Researcher: The target is a DUF2787 domain-containing protein from Photobacterium: MIEQHYGELQLPLALHRHLEKLLSCYTIPVQATRLVINYRALDYYQTKQGLHPVEIQLKKNGNQWLVVFIASFSFINTHHKSVDVELYFHLINHWCYQPDAGGRCDLLHPAVIDLFHTWVAAFLRHIQYQQFDDISLTILR

The starting antibody Fv, numbered sequentially along each chain, is: VH: QVQLVQSGAEVKKPGASVKVSCKAFGYTFTDHRMHWVRQAPGQGLEWVGWIKPSSGFTNYAQKFQGRVTMTRDTSISTAYMELSRLRSDDTAVYYCARSLQGSPIILIWGQGTMVTVSS VL: DIQMTQSPSSVSASVGDRVTIACRASESVILNVNWYQQRPGKAPQLLIYAAEDLESGVPSRFSGSGSGTDFTLTINSLQPEDFATYYCQQFNKGRITFGGGTKLEIK

Predicted starting complex, target first:
Amino acid sequence: MIEQHYGELQLPLALHRHLEKLLSCYTIPVQATRLVINYRALDYYQTKQGLHPVEIQLKKNGNQWLVVFIASFSFINTHHKSVDVELYFHLINHWCYQPDAGGRCDLLHPAVIDLFHTWVAAFLRHIQYQQFDDISLTILR
Amino acid sequence: QVQLVQSGAEVKKPGASVKVSCKAFGYTFTDHRMHWVRQAPGQGLEWVGWIKPSSGFTNYAQKFQGRVTMTRDTSISTAYMELSRLRSDDTAVYYCARSLQGSPIILIWGQGTMVTVSS
Amino acid sequence: DIQMTQSPSSVSASVGDRVTIACRASESVILNVNWYQQRPGKAPQLLIYAAEDLESGVPSRFSGSGSGTDFTLTINSLQPEDFATYYCQQFNKGRITFGGGTKLEIK
């Protein structure tokens, strides 16, 4: 079961359903305390064009999982060898990080909540159309 | 009208190579992956691989690694599949097929190219 | 590559029947399963994507379900035009695998 409420912030219902269904596809050891879900379009890493990778991290809280953060990554330019954070939503501590837009801000600000919802809608459409060709769950503990 | 038109039937001897072409019409050729799928007579579908026309990046099924080469010419909106060291069990209809951008959802299929490998 | 085991390999049915076709992936593909119909002598056509979403123009008598490793295609109230071969297709790590196919024949 994944927590839906993070103080004043709520996971969009469609994202919550996606994450619940995704976790149900895995056998997760009862002792696991930290999970990472990675969404990748494999050609992005080779061509540096196309759909940006996403990471969602969860931690155990009692009998439930909490979403810690949701982040997207991109290459700053075609010469960099690794991706950097493009957009970061920390749900538990209610902050957002946008390096191209002045850095850290309050996730509970109405404009940032609107950004979060718009971003989630686009992310879910990419999942529906199977545009992430590598979706994996990793147990971090 | 979105359409994929493939080259004509080929008859080859074992050990030879074949190169099948697929010309795209009615859409921006570089926006979508091009897949190749084959079907032996009376058998099921077998995915061979895909090419991303914008970059030339390819991904092949494990079975065909080392024997298949996929290329494209963006100036004439044409994709190519070359299969080398042909064997009789390579006899099949070879389809090119377009998916949605970056997606495995295949919507448009070419008419197929019969490749016959016989001694 | 992920194996897709499709069953049955053939089925005989009458117009009006309900038919269920199964696919099992050798490892989880989450919802990344598509279903195709192939009529004799024709290229395949998309029926269902993302396990359960109908492609535009596909009749509502077709439905898909499943997640993880086990997926089904159901045809409610078969029509004469539904006698064809059906394939499931998975997508994972940039690679595609088709099931072996299910030939649906008139009884």

Modeller: Every structure and binding outcome here is computed, not measured.

Researcher: Briefly, how does light-chain F91->L change binding?

Modeller: It greatly boosts predicted binding, and this mutant becomes the baseline. The starting antibody has no reliable placement on the target, whereas the mutant docks with L91, in CDR-L3, against target Q130 and D133. The smaller leucine may fit where a rigid ring cannot.

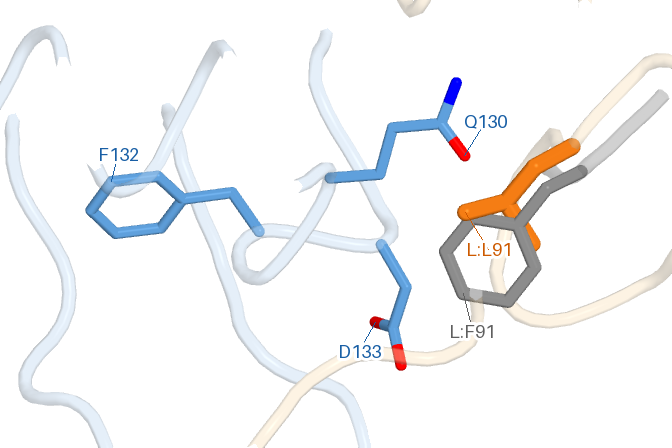
Light-chain F91->L beside target Q130, F132 and D133, with the old side chain gray, the new one orange and target residues blue. Only one of the repeated predictions is pictured each time, with dashes for its possible hydrogen bonds; the description keeps to bonds found in a majority of the models.

Researcher: True or false: the heavy-chain S103->L mutant and the baseline bind about equally.

Modeller: False; predicted binding is far worse. In CDR-H3, serine rests against target Y129 and hydrogen-bonds to its backbone. Leucine's side chain cannot make that bond, which may be why the complex no longer docks convincingly.

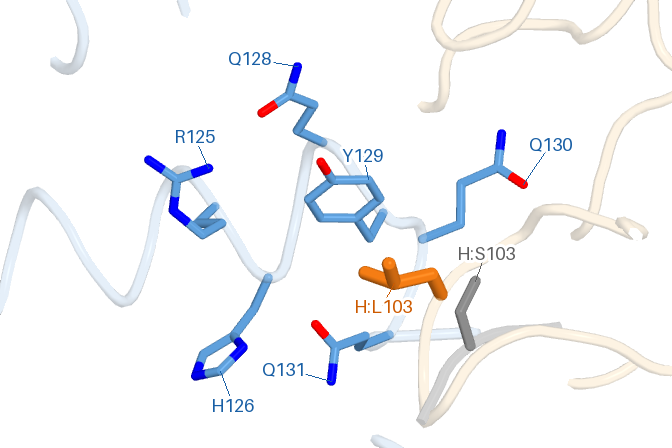
Heavy-chain S103->L laid onto the baseline pose, near target Q128, Y129 and Q130.

Researcher: Could heavy-chain S103->W strengthen binding?

Modeller: No, it is predicted to weaken binding sharply, again leaving no trustworthy pose. Both replacements add bulk and remove the hydroxyl, suggesting that the backbone of target Y129 needs a small polar partner. S103 stays.

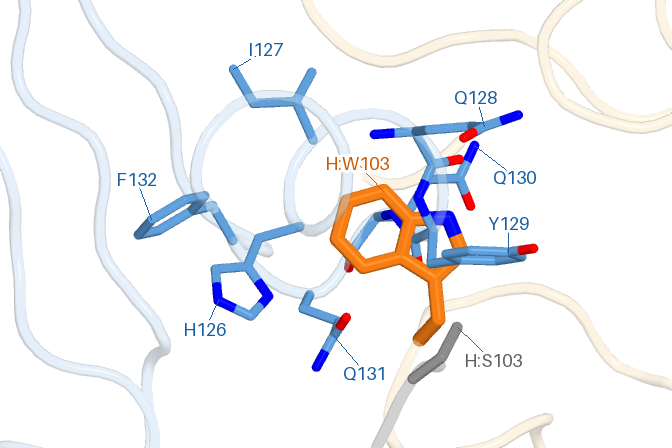
Heavy-chain S103->W laid onto the baseline pose, near target residues H126 through F132.

Researcher: Is light-chain K93->H tolerated without loss of affinity?

Modeller: Yes, with predicted affinity about unchanged. Either CDR-L3 residue makes a backbone-to-backbone hydrogen bond with target D133. Histidine also touches and hydrogen-bonds to target D134, but without evident benefit, so K93 stays.

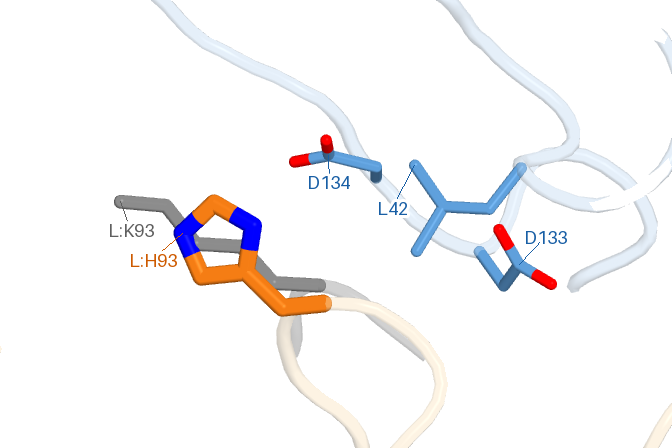
Light-chain K93->H beside target L42, D133 and D134.

Researcher: Would binding suffer with heavy-chain G102->Y?

Modeller: No, it is expected to hold steady. This CDR-H3 position hydrogen-bonds to target Q131 through its backbone, as tyrosine still does, and the ring finds no new partner. The baseline keeps glycine.

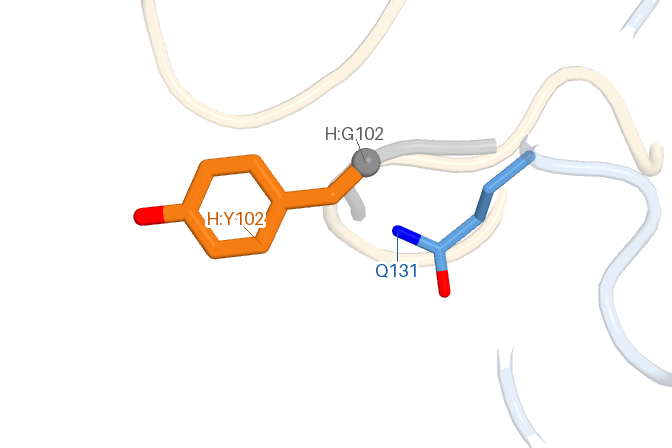
Heavy-chain G102->Y beside target Q131.

Researcher: What does light-chain L31->M do to binding?

Modeller: It improves predicted binding and joins the baseline. Leucine, in CDR-L1, lies against target D133 and I135, with its backbone hydrogen-bonded to target Q130. Methionine lies against target K21 instead. Meanwhile, light-chain S28 loses its bond to the backbone of target C25, and light-chain I30 leaves target C25 and Y26. Flexible methionine may suit lysine's hydrocarbon stem, but the contacts alone don't explain why the trade pays.

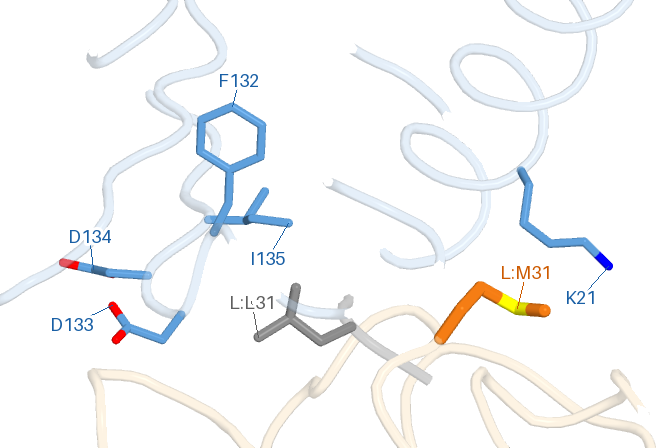
Light-chain L31->M beside target K21, D133 and I135.

Researcher: The light-chain N32->S mutant binds about as well as this baseline: true or false?

Modeller: False; modelled binding is much weaker, so N32 stays. This CDR-L1 asparagine sits against target Q130, which the shorter serine hardly reaches. Light-chain M31 also leaves target K21 and bonds to target Q130 through its backbone, while contacts with target C25 and Y26 return. Asparagine's extra reach probably helps position the loop.

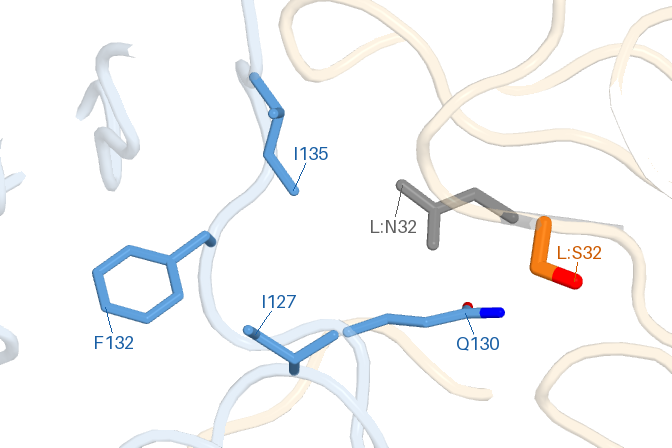
Light-chain N32->S beside target I127, Q130, F132 and I135.

Researcher: Could light-chain K93->H boost binding now that M31 is in place?

Modeller: No, predicted binding stays level. Histidine again keeps the backbone bond with target D133 and adds a hydrogen bond to target D134, while light-chain Y49 loses contact with target Q128. K93 remains.

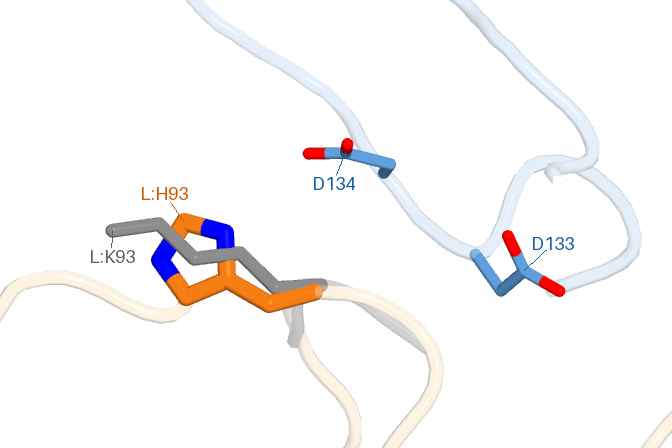
Light-chain K93->H beside target D133 and D134.

Researcher: Can the antibody take heavy-chain I105->T without losing affinity?

Modeller: No, computed affinity drops. Isoleucine, in CDR-H3, rests on target Y129 and Q130; threonine replaces that packing with a hydrogen bond to Q130. Neighbouring contacts rearrange, and at target D43, heavy-chain R33 gains a salt bridge while heavy-chain F57 loses contact. The new polar bonds apparently cannot repay the lost nonpolar packing, so I105 stays.

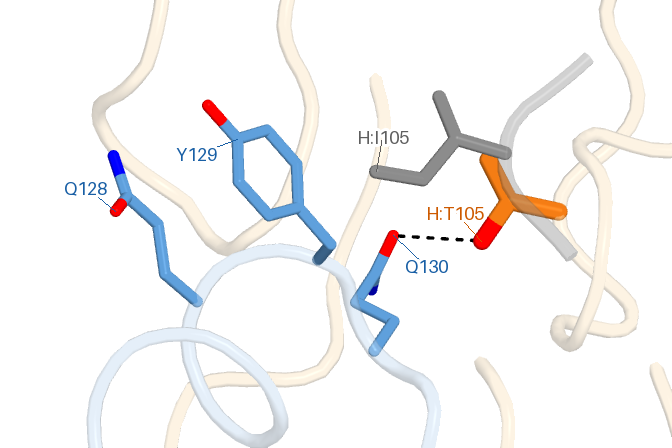
Heavy-chain I105->T beside target Q128, Y129 and Q130.

Researcher: If heavy-chain P104->F is made, does binding suffer?

Modeller: No, predicted binding improves, and the edit is carried forward. Proline, in CDR-H3, leans on target Q130. Phenylalanine makes a backbone-to-backbone hydrogen bond with that residue and lies against target D133, plausibly helped by its broad ring and the backbone NH that proline lacks. Heavy-chain R33 gains a salt bridge with target D43, and light-chain K93 settles against target L42 and D134. In exchange, heavy-chain S103 loses its packing against target Y129, and light-chain G94 its bond to the backbone of target D133.

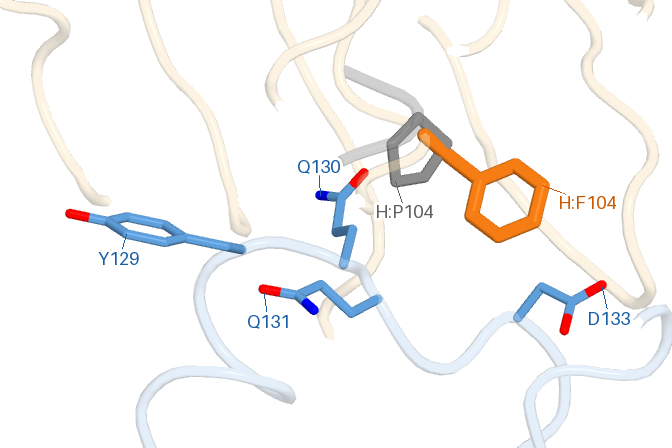
Heavy-chain P104->F beside target Y129, Q130, Q131 and D133.

Researcher: How does light-chain M31->F affect binding?

Modeller: It leaves predicted binding about as is. The ring keeps methionine's contact with target K21 and reaches target H18 and I127. However, light-chain I30, A50 and S67 lose contact with target L22, Q128 and K21, respectively, perhaps cancelling the gain. M31 stays.

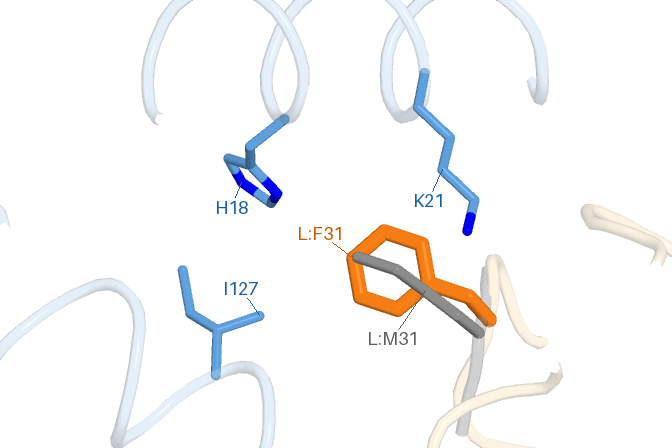
Light-chain M31->F beside target H18, K21 and I127.

Researcher: True or false: the light-chain M31->I mutant roughly matches the baseline.

Modeller: True, they are predicted to bind about equally, and methionine is kept. Isoleucine only grazes target K21 and Q130, so methionine's closer contact with K21 seems dispensable in this baseline.

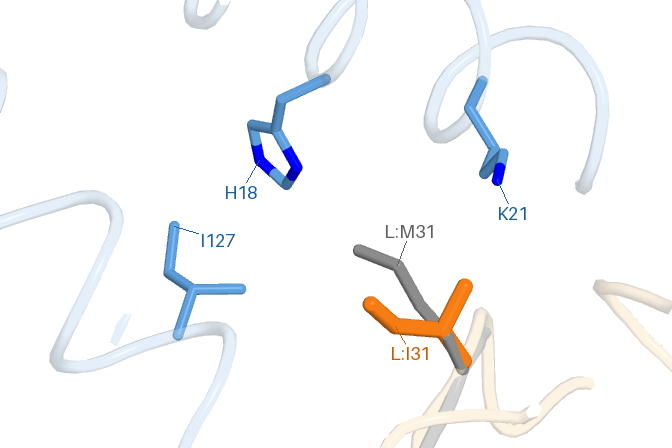
Light-chain M31->I beside target H18, K21 and I127.

Researcher: Might heavy-chain F104->L tighten binding?

Modeller: No, it is expected to reduce binding, so F104 stays. Leucine retains both the backbone bond with target Q130 and the contact with target D133. Light-chain G94 regains its bond to the backbone of target D133, but light-chain K93 no longer nestles against target L42 and D134. A backbone NH thus seems only part of phenylalanine's advantage; its ring may also support the neighbouring CDR-L3.

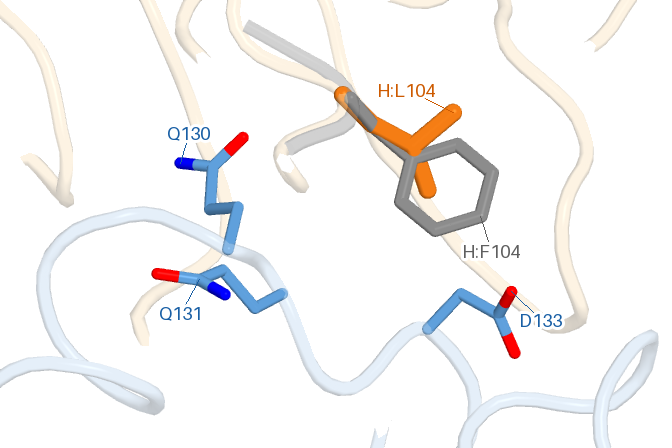
Heavy-chain F104->L beside target Q130, Q131 and D133.

Researcher: Is light-chain Y49->W tolerated with affinity intact?

Modeller: No, predicted affinity falls, and tyrosine is retained. Either ring at this framework position meets target Q128 and Y129. With tryptophan, heavy-chain L100 gains contact with target Y129, while light-chain A50 loses target Q128. The larger ring may disturb the fit, though the contacts give no clear cause.

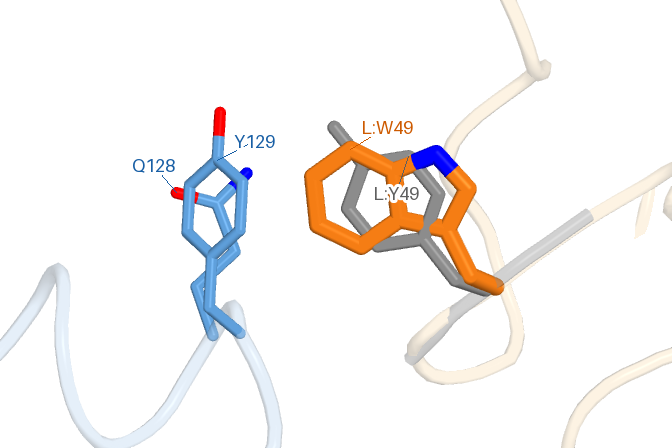
Light-chain Y49->W beside target Q128 and Y129.

Researcher: Would heavy-chain G102->H hurt binding?

Modeller: No, modelled binding holds steady. The backbone bond to target Q131 gives way to a glancing contact, suggesting that the bond contributes little. Like tyrosine, histidine offers no advantage, so glycine stays.

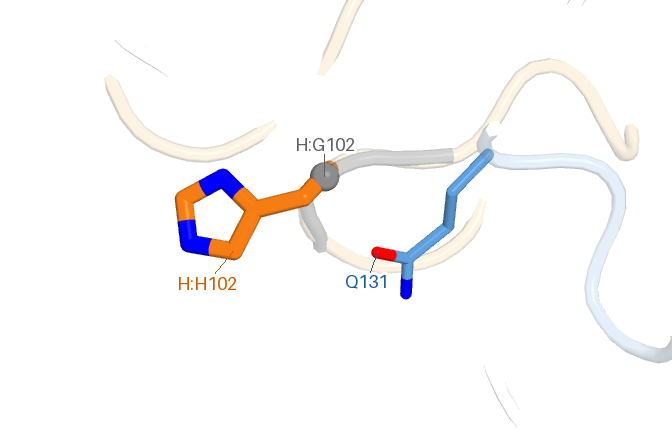
Heavy-chain G102->H beside target Q131.

Researcher: How does binding respond to heavy-chain S54->Q?

Modeller: It is predicted to stay about the same. This CDR-H2 serine has no consistent target contact, and the longer glutamine merely brushes target Q49, probably too lightly to matter. S54 remains.

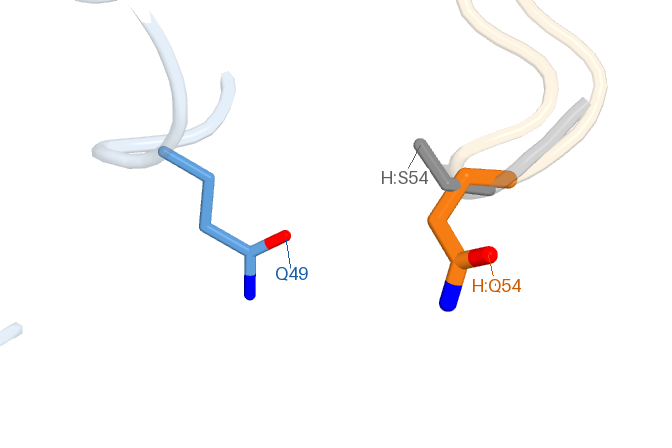
Heavy-chain S54->Q beside target Q49.

Researcher: Which design ranks best overall?

Modeller: The mutant combining light-chain F91->L and L31->M with heavy-chain P104->F, predicted to bind far better than the start: VH: QVQLVQSGAEVKKPGASVKVSCKAFGYTFTDHRMHWVRQAPGQGLEWVGWIKPSSGFTNYAQKFQGRVTMTRDTSISTAYMELSRLRSDDTAVYYCARSLQGSFIILIWGQGTMVTVSS VL: DIQMTQSPSSVSASVGDRVTIACRASESVIMNVNWYQQRPGKAPQLLIYAAEDLESGVPSRFSGSGSGTDFTLTINSLQPEDFATYYCQQLNKGRITFGGGTKLEIK

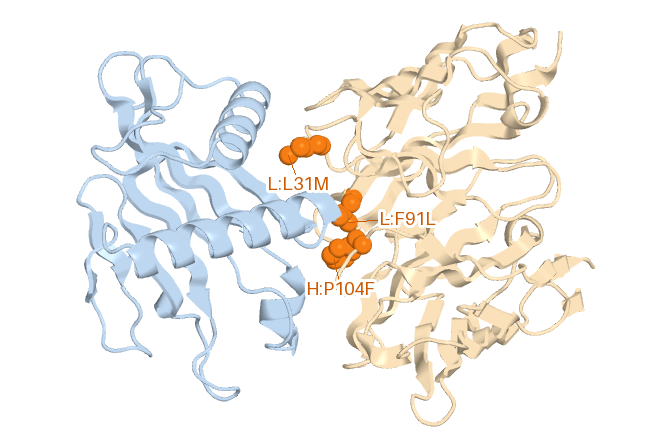
The whole final complex, with the target pale blue, the binder pale orange and side chains that differ from the start as orange spheres.

Researcher: What does this target want from a binder?

Modeller: The predictions favor a close fit along target Q128 to D134, combining backbone hydrogen bonds with side-chain packing. On the heavy chain, that means a small hydroxyl-bearing residue at 103, an aromatic ring at 104 and a nonpolar side chain at 105. On the light chain, they favor leucine over phenylalanine at 91, asparagine at 32 and tyrosine at 49. Around that core, modelled salt bridges join heavy-chain R33 and K52 to target D43, light-chain E52 to target K21, and light-chain K93 to target D134.

At light-chain 31, methionine outranks leucine, and phenylalanine or isoleucine can stand in for it. Light-chain 93 and heavy-chain 54 and 102 accept the replacements tried without gain. The predictions argue most strongly against bulk at heavy-chain 103, phenylalanine at light-chain 91 and serine at light-chain 32. They also disfavor leucine at heavy-chain 104, threonine at heavy-chain 105 and tryptophan at light-chain 49.